The target is a DUF2087 domain-containing protein, possibly just one domain of it: MSTFSRRETIPLAIDDLSGFARALRASLDAPPSHQQMLGLIARAAGYRNYQQLRAQAEPKPKADPKQVARALRHFDEHGRLLRFPGRTAMQALCLASIWARIPPRQVFNEREISARIDLHCAFRDAAQIRRSMVENRMLTRTCDGARYSRIEHRPSPEALALIAALQKL

The starting binder is a nanobody, numbered sequentially along its chain: QVQLVESGGGLVQAGGSLRLSCAASGSISSISVMGWYRQAPGKQRELVAAITSYGSTYYADSVKGRFTISRDNAKNTVYLQMNSLKPGDTAVYYCNLEQIRGDRLEEYWGQGTQVTVSS

Modelled complex:
Amino acid sequence: MSTFSRRETIPLAIDDLSGFARALRASLDAPPSHQQMLGLIARAAGYRNYQQLRAQAEPKPKADPKQVARALRHFDEHGRLLRFPGRTAMQALCLASIWARIPPRQVFNEREISARIDLHCAFRDAAQIRRSMVENRMLTRTCDGARYSRIEHRPSPEALALIAALQKL
Amino acid sequence: QVQLVESGGGLVQAGGSLRLSCAASGSISSISVMGWYRQAPGKQRELVAAITSYGSTYYADSVKGRFTISRDNAKNTVYLQMNSLKPGDTAVYYCNLEQIRGDRLEEYWGQGTQVTVSS
């Protein structure tokens, strides 16, 4: 009864990843090698491997605020996509907001994934968005088109900033 | 940190009506999606209806024109008005809430309420 959970989200900044990995290894019986531990940490943090983490973490590219502001113009005050932009880079950014709102690790048929897309758009063209998400490798689909799933990846800095801005509406 | 409490299920004759309610408590985002799934014996769980906080709706083809989903944002409560019920609507109905918290999608589920439609 008295198990009052605090909020589960506790941010942690790690200034020295190699030092963090060494500390983790020191606390384990028969730990993986240092290199293997770095790989494990990177994958837990959402990267493919340690090389990807290292390349993207230092120096961290910041989101371009002009691109985020341009993307936001395509959304209403409720976070719905008002129109699909014409430029490829802007399309990818707007699609990332829809991608973030699709349940991961779940299989959808075409009607279900289209319905998920339609919930977050102010226009009626889920087929266009669905096709674009497959082309942008945000959704996978089977050869017969019967099943769709979200492709897991780390969004760009601009996409993360856009998603965060939409949550504040 | 969201809990969902369903009510309103029961036994009804074909052609009758039921109204399901689901009250959400906890930290609920202004861009959350609430809805209803159902699962009949021997079948996969299916999405029946969904509604956003701003009123965009979805209905499965099998229930269009018969079921109406609505949402009271002040009470964080979603309703499913089920009219013209058929024996094929017999299932356990589950309330669902989806929202983004931080950078991940969170899903919450109710315990389920039984709806039985007799011939």

All structures and binding effects here are computed rather than measured, and could be mistaken.

Once Glu98Arg/Ile100Leu is introduced, the predicted interaction weakens. Both residues sit in the binder's CDR3, where Glu98 forms a salt bridge with target Arg116 and Ile100 packs against target Ala100, Arg101 and Gln167. The candidate cannot be placed reliably. Putting a positive charge opposite Arg116 is the likely problem, though the two changes are not separated.

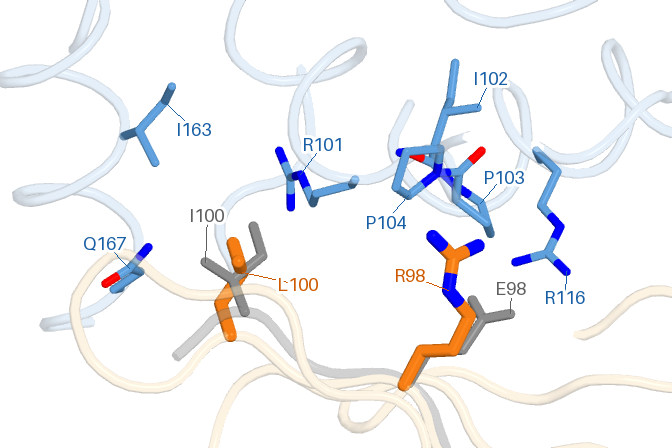
Glu98Arg/Ile100Leu on the earlier pose near target Arg101, Arg116 and Gln167, with old side chains gray, new ones orange and target residues blue. Here and below, any dashes link polar atoms that lie close in one sampled model; the text goes by what most predictions agree on, which may be fewer bonds.

Tyr54His/Glu98Asn weakens predicted binding. In the baseline, Tyr54 of CDR2 lies against the target loop residues His78 and Arg80 and hydrogen-bonds to the backbone of target Leu119. Histidine has a shorter reach, and asparagine at 98 has no charge to offer Arg116. With no dependable pose, either loss could be responsible.

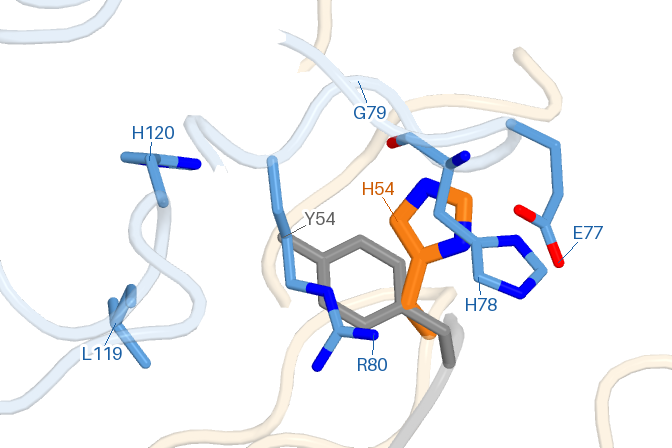
Tyr54His on the earlier pose, beside target His78, Arg80 and Leu119.

When Tyr58Pro is modeled, the complex is destabilized. Tyr58, in CDR2, rests on Ala115 of a target helix, and the candidate has no well-defined binding mode. Proline removes a backbone NH and restricts the chain, so it may distort the binder as well as give up that packing.

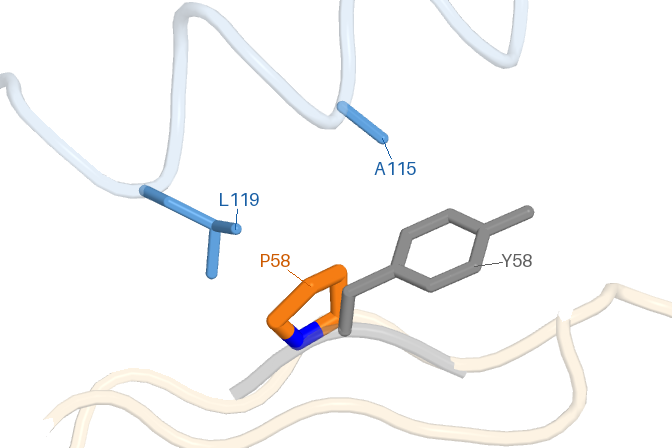
Tyr58Pro on the earlier pose, with target Ala115 and Leu119.

With Glu98Gln alone, the computed interaction weakens and the pose becomes uncertain. This is an informative comparison, because glutamine keeps nearly the size and shape of glutamate while dropping its charge. It suggests that target Arg116 needs a carboxylate partner, and that a neutral hydrogen-bonding group is no substitute.

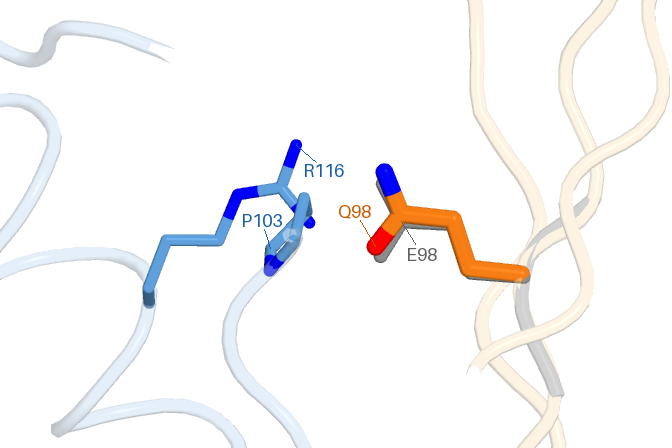
Glu98Gln on the earlier pose, with target Pro103 and Arg116.

Ile100Leu/Asp103Arg leaves predicted binding about the same, and the baseline stands. Leu100 meets the same target residues as the isoleucine: Ala100, Arg101 and Gln167. Further along CDR3, Asp103 has no consistent partner, whereas Arg103 reaches target Leu160 but also approaches the positive charge of target Arg154. Packing and repulsion may roughly cancel.

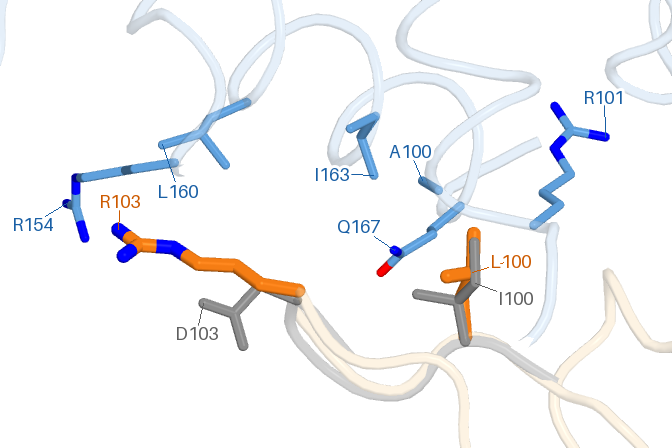
Ile100Leu/Asp103Arg among target Ala100, Arg101, Arg154, Leu160 and Gln167.

Modeling Glu98Gly/Ile100Leu gives a less stable complex, with no trustworthy pose. Glycine removes the side chain that pairs with target Arg116 and may loosen CDR3. Since Leu100 appears tolerated in the previous candidate, suspicion falls mainly on position 98.

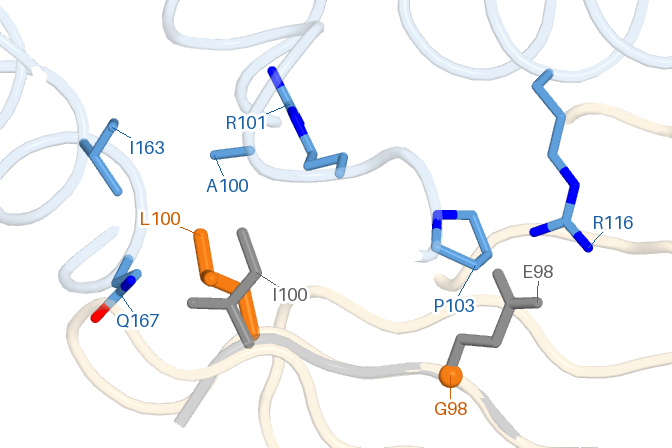
Glu98Gly/Ile100Leu on the earlier pose, near target Ala100, Arg116 and Gln167.

Once Ile31Glu is introduced, the predicted interaction weakens. Ile31 in CDR1 packs against Gln167, on a helix near the target's C terminus. The new contacts cannot be read with confidence, but a carboxylate is costly to shield from water and is probably a poor replacement for that nonpolar surface.

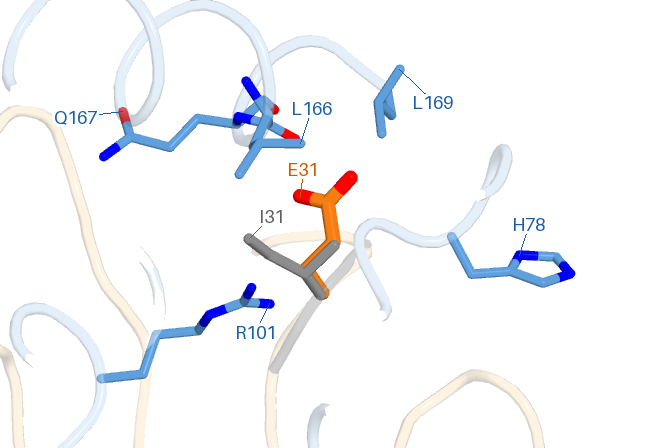
Ile31Glu on the earlier pose, near target Leu166, Gln167 and Leu169.

Tyr54Ser is predicted to weaken binding, and it leaves the binder's placement in doubt. Serine keeps a hydroxyl but holds it close to the main chain. It presumably can neither cover target His78 and Arg80 nor reach the backbone of Leu119 as the tyrosine does.

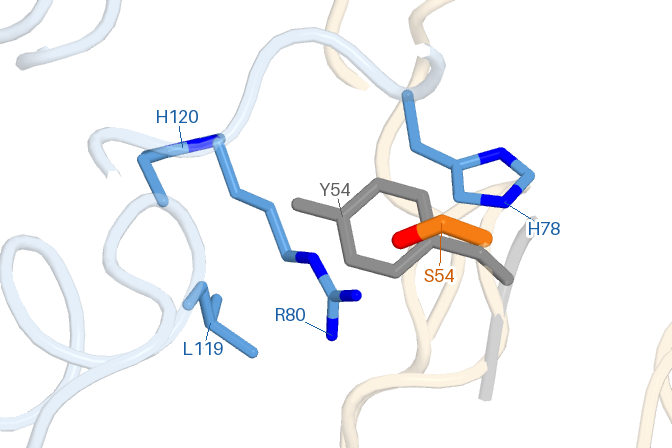
Tyr54Ser with target His78, Arg80, Leu119 and His120.

When Leu105Phe is modeled, the complex is greatly stabilized. Leu105 in CDR3 touches target Arg101, Pro103 and Pro104, where a helix gives way to a loop. Phenylalanine keeps these and adds Ile102, while binder Ser30 gains a hydrogen bond to the backbone of target Gln167. Aromatic rings stack well on prolines, and the broader face probably covers this loop more fully. This candidate becomes the baseline.

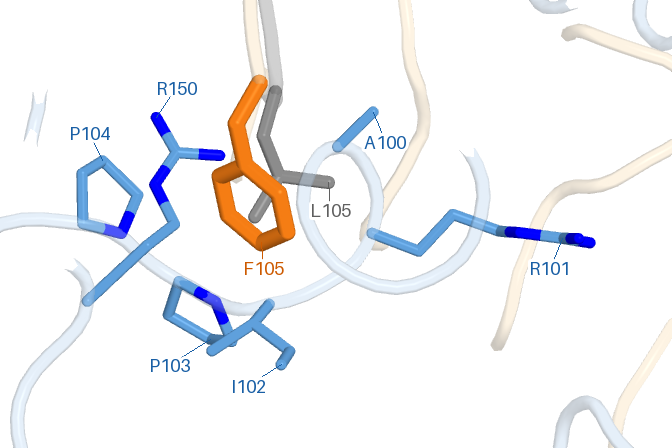
Leu105Phe against target Arg101, Ile102, Pro103 and Pro104.

With Glu98Ala/Phe105Leu, the predicted interaction weakens sharply and no convincing pose remains. The candidate gives up both the salt bridge to target Arg116 and the ring lying across target residues 101 to 104. Earlier single changes show that each position matters, so both losses probably contribute.

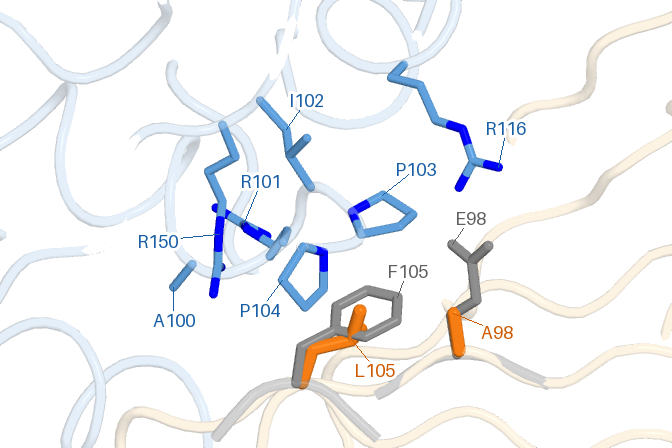
Glu98Ala/Phe105Leu on the earlier pose, near target Pro103, Pro104 and Arg116.

Thr52Ala leaves computed binding essentially unchanged. Thr52 in CDR2 packs on target Leu119, which alanine only grazes. Meanwhile, binder Ile31 picks up target Leu166, and Tyr54 gains a hydrogen bond to target Arg101 and packing with His120. These may offset the loss, or the threonine may simply contribute little. The baseline keeps Thr52.

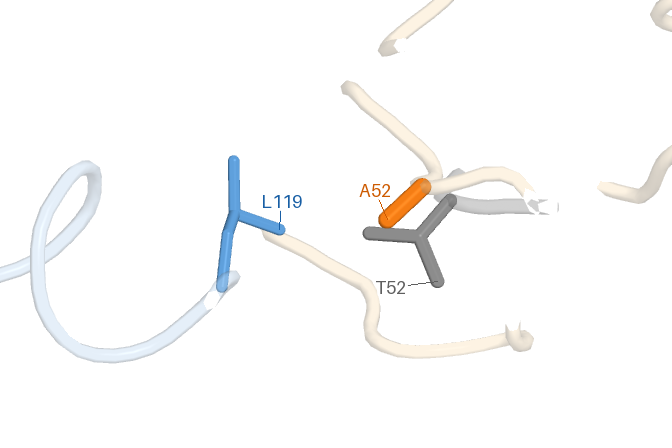
Thr52Ala beside target Leu119.

When Tyr54Leu is modeled, the complex is destabilized. Leucine still packs against target His78, as tyrosine does in this baseline, and binder Ala50 even gains contact with target Leu119, so the contacts do not explain the drop. Taken with the histidine and serine candidates, it suggests a preference for tyrosine's long, hydroxyl-tipped ring.

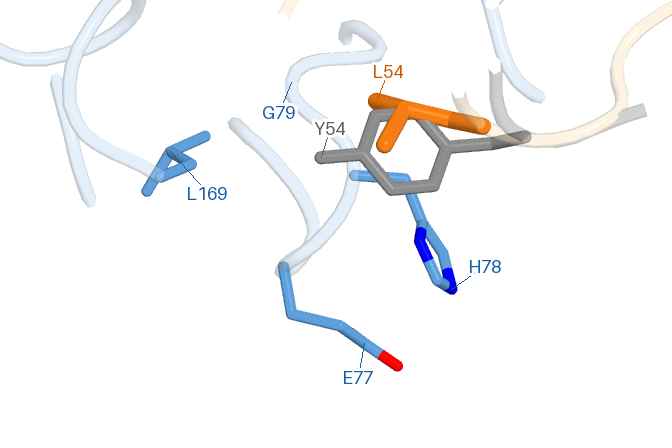
Tyr54Leu near target Glu77, His78, Gly79 and Leu169.

Once Ser56Glu is introduced, the predicted interaction weakens. Ser56 in CDR2 only brushes target Arg80 and Leu119, whereas glutamate forms salt bridges with Arg80 and Arg124. That looks attractive, but binder Ser30 loses its hydrogen bond to the target Gln167 backbone. Perhaps the new ion pairs do not repay the cost of stripping water from the charges, or they shift the binder unfavorably.

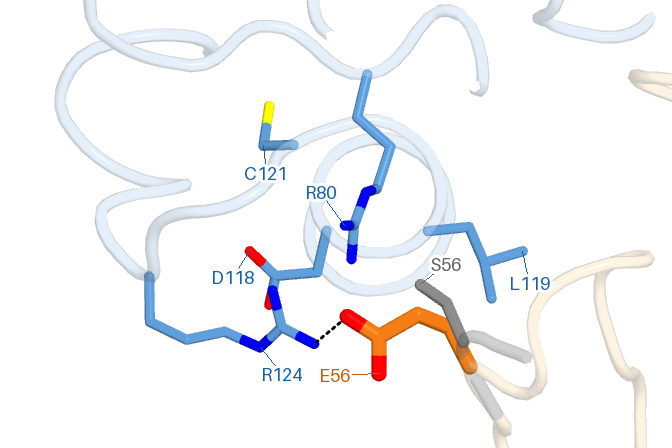
Ser56Glu with target Arg80, Asp118, Leu119 and Arg124.

Ser56Asn/Ile100Leu strengthens predicted binding. Where serine makes only glancing contact, Asn56 hydrogen-bonds to target Arg80 and to the backbone of Asp118, Leu119 and Cys121, and also packs on Leu119. A short amide, able to both donate and accept, suits this exposed main chain at the end of a helix. Leu100 retains target Ala100, Ile163 and Gln167 but loses Arg101, and binder Ile31 gains target Leu166. The contacts point toward asparagine, although it is never tested alone. Both changes enter the baseline.

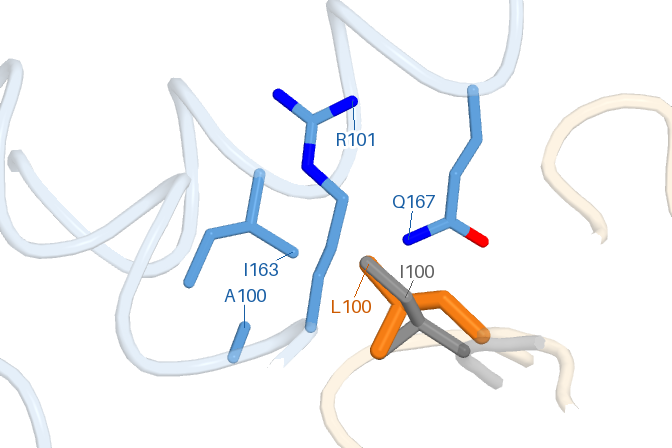
Ile100Leu with target Ala100, Arg101, Ile163 and Gln167.

Modeling Asn56Phe/Gly102Gln destabilizes the complex severely, leaving no reliable pose. Phenylalanine is bulky and cannot reproduce the asparagine's side-chain hydrogen bonds around target Leu119. Gly102 in CDR3 bonds through its backbone to target Gln167, and adding a side chain may disfavor the conformation this requires. Either change could account for the result.

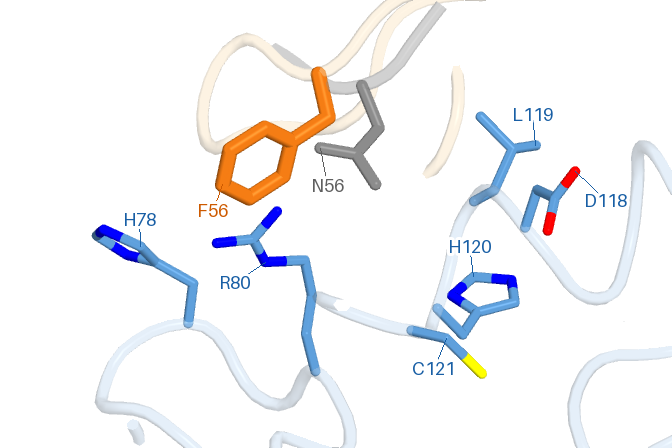
Asn56Phe near target Arg80, Asp118, Leu119 and Cys121.

With Tyr58Ile, the predicted interaction strengthens. Tyrosine touches only target Ala115, whereas isoleucine packs against Ala115, Arg116 and Leu119, and binder Val33 also closes onto Leu119. The compact, branched side chain seems to fit this helix face better, and unlike proline it leaves the backbone NH intact. The gain comes despite lost hydrogen bonds from binder Ser30, Tyr54 and Asn56 to the target's Gln167 backbone, His120 and Arg80, respectively. Ile58 is carried forward.

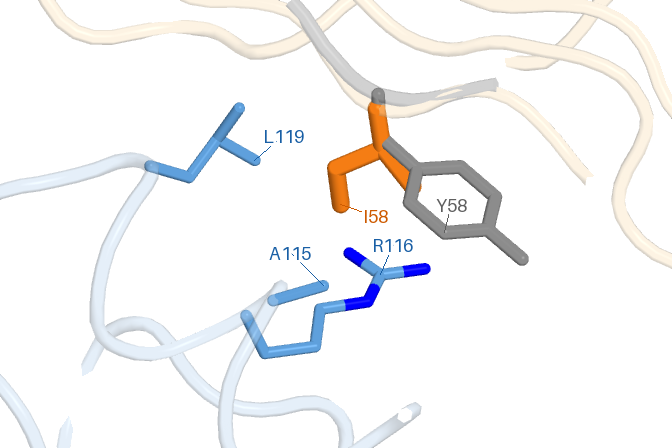
Tyr58Ile with target Ala115, Arg116 and Leu119, the old binder overlaid on the new pose.

The best design overall carries Ser56Asn/Tyr58Ile/Ile100Leu/Leu105Phe. It is predicted to bind far better than the starting nanobody, with a confidently modeled interface.

Its sequence is: QVQLVESGGGLVQAGGSLRLSCAASGSISSISVMGWYRQAPGKQRELVAAITSYGNTIYADSVKGRFTISRDNAKNTVYLQMNSLKPGDTAVYYCNLEQLRGDRFEEYWGQGTQVTVSS

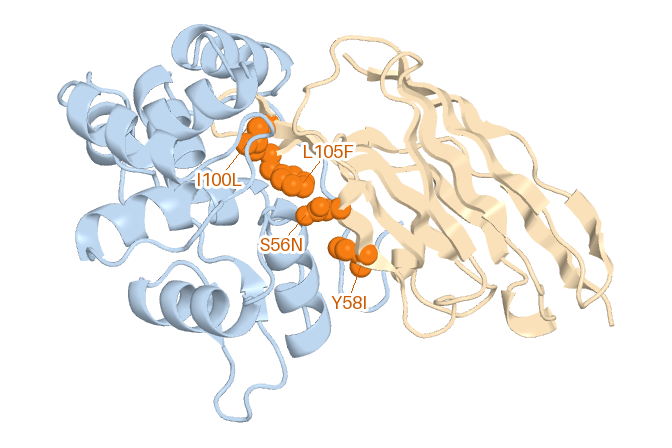
The whole final complex, target pale blue and binder pale orange, with side chains that differ from the start as orange spheres.

For this target, the predictions favor an aromatic ring at binder position 105, spread across target Arg101 to Pro104, and a glutamate at 98 facing target Arg116, which binder Tyr37 also hydrogen-bonds. Around target Leu119 they favor close, varied contacts from CDR2: tyrosine at 54, a short amide at 56 to meet the backbone, and a branched aliphatic residue at 58. Near target Gln167, they favor nonpolar residues at 31 and 100, where isoleucine or leucine appears to serve, and probably glycine at 102. Binder Asp61 keeps a salt bridge to target Arg111, though its importance is untested, while positions 52 and 103 look more forgiving.

The predictions argue against neutralizing or reversing the charge at 98, replacing Tyr54 with a smaller residue, and placing proline at 58, glutamate at 31 or, less certainly, a bulky ring at 56. Nor does every target arginine call for an acid: the salt bridge to Arg116 appears to be central, yet glutamate at 56 forms new ones and still lowers predicted binding.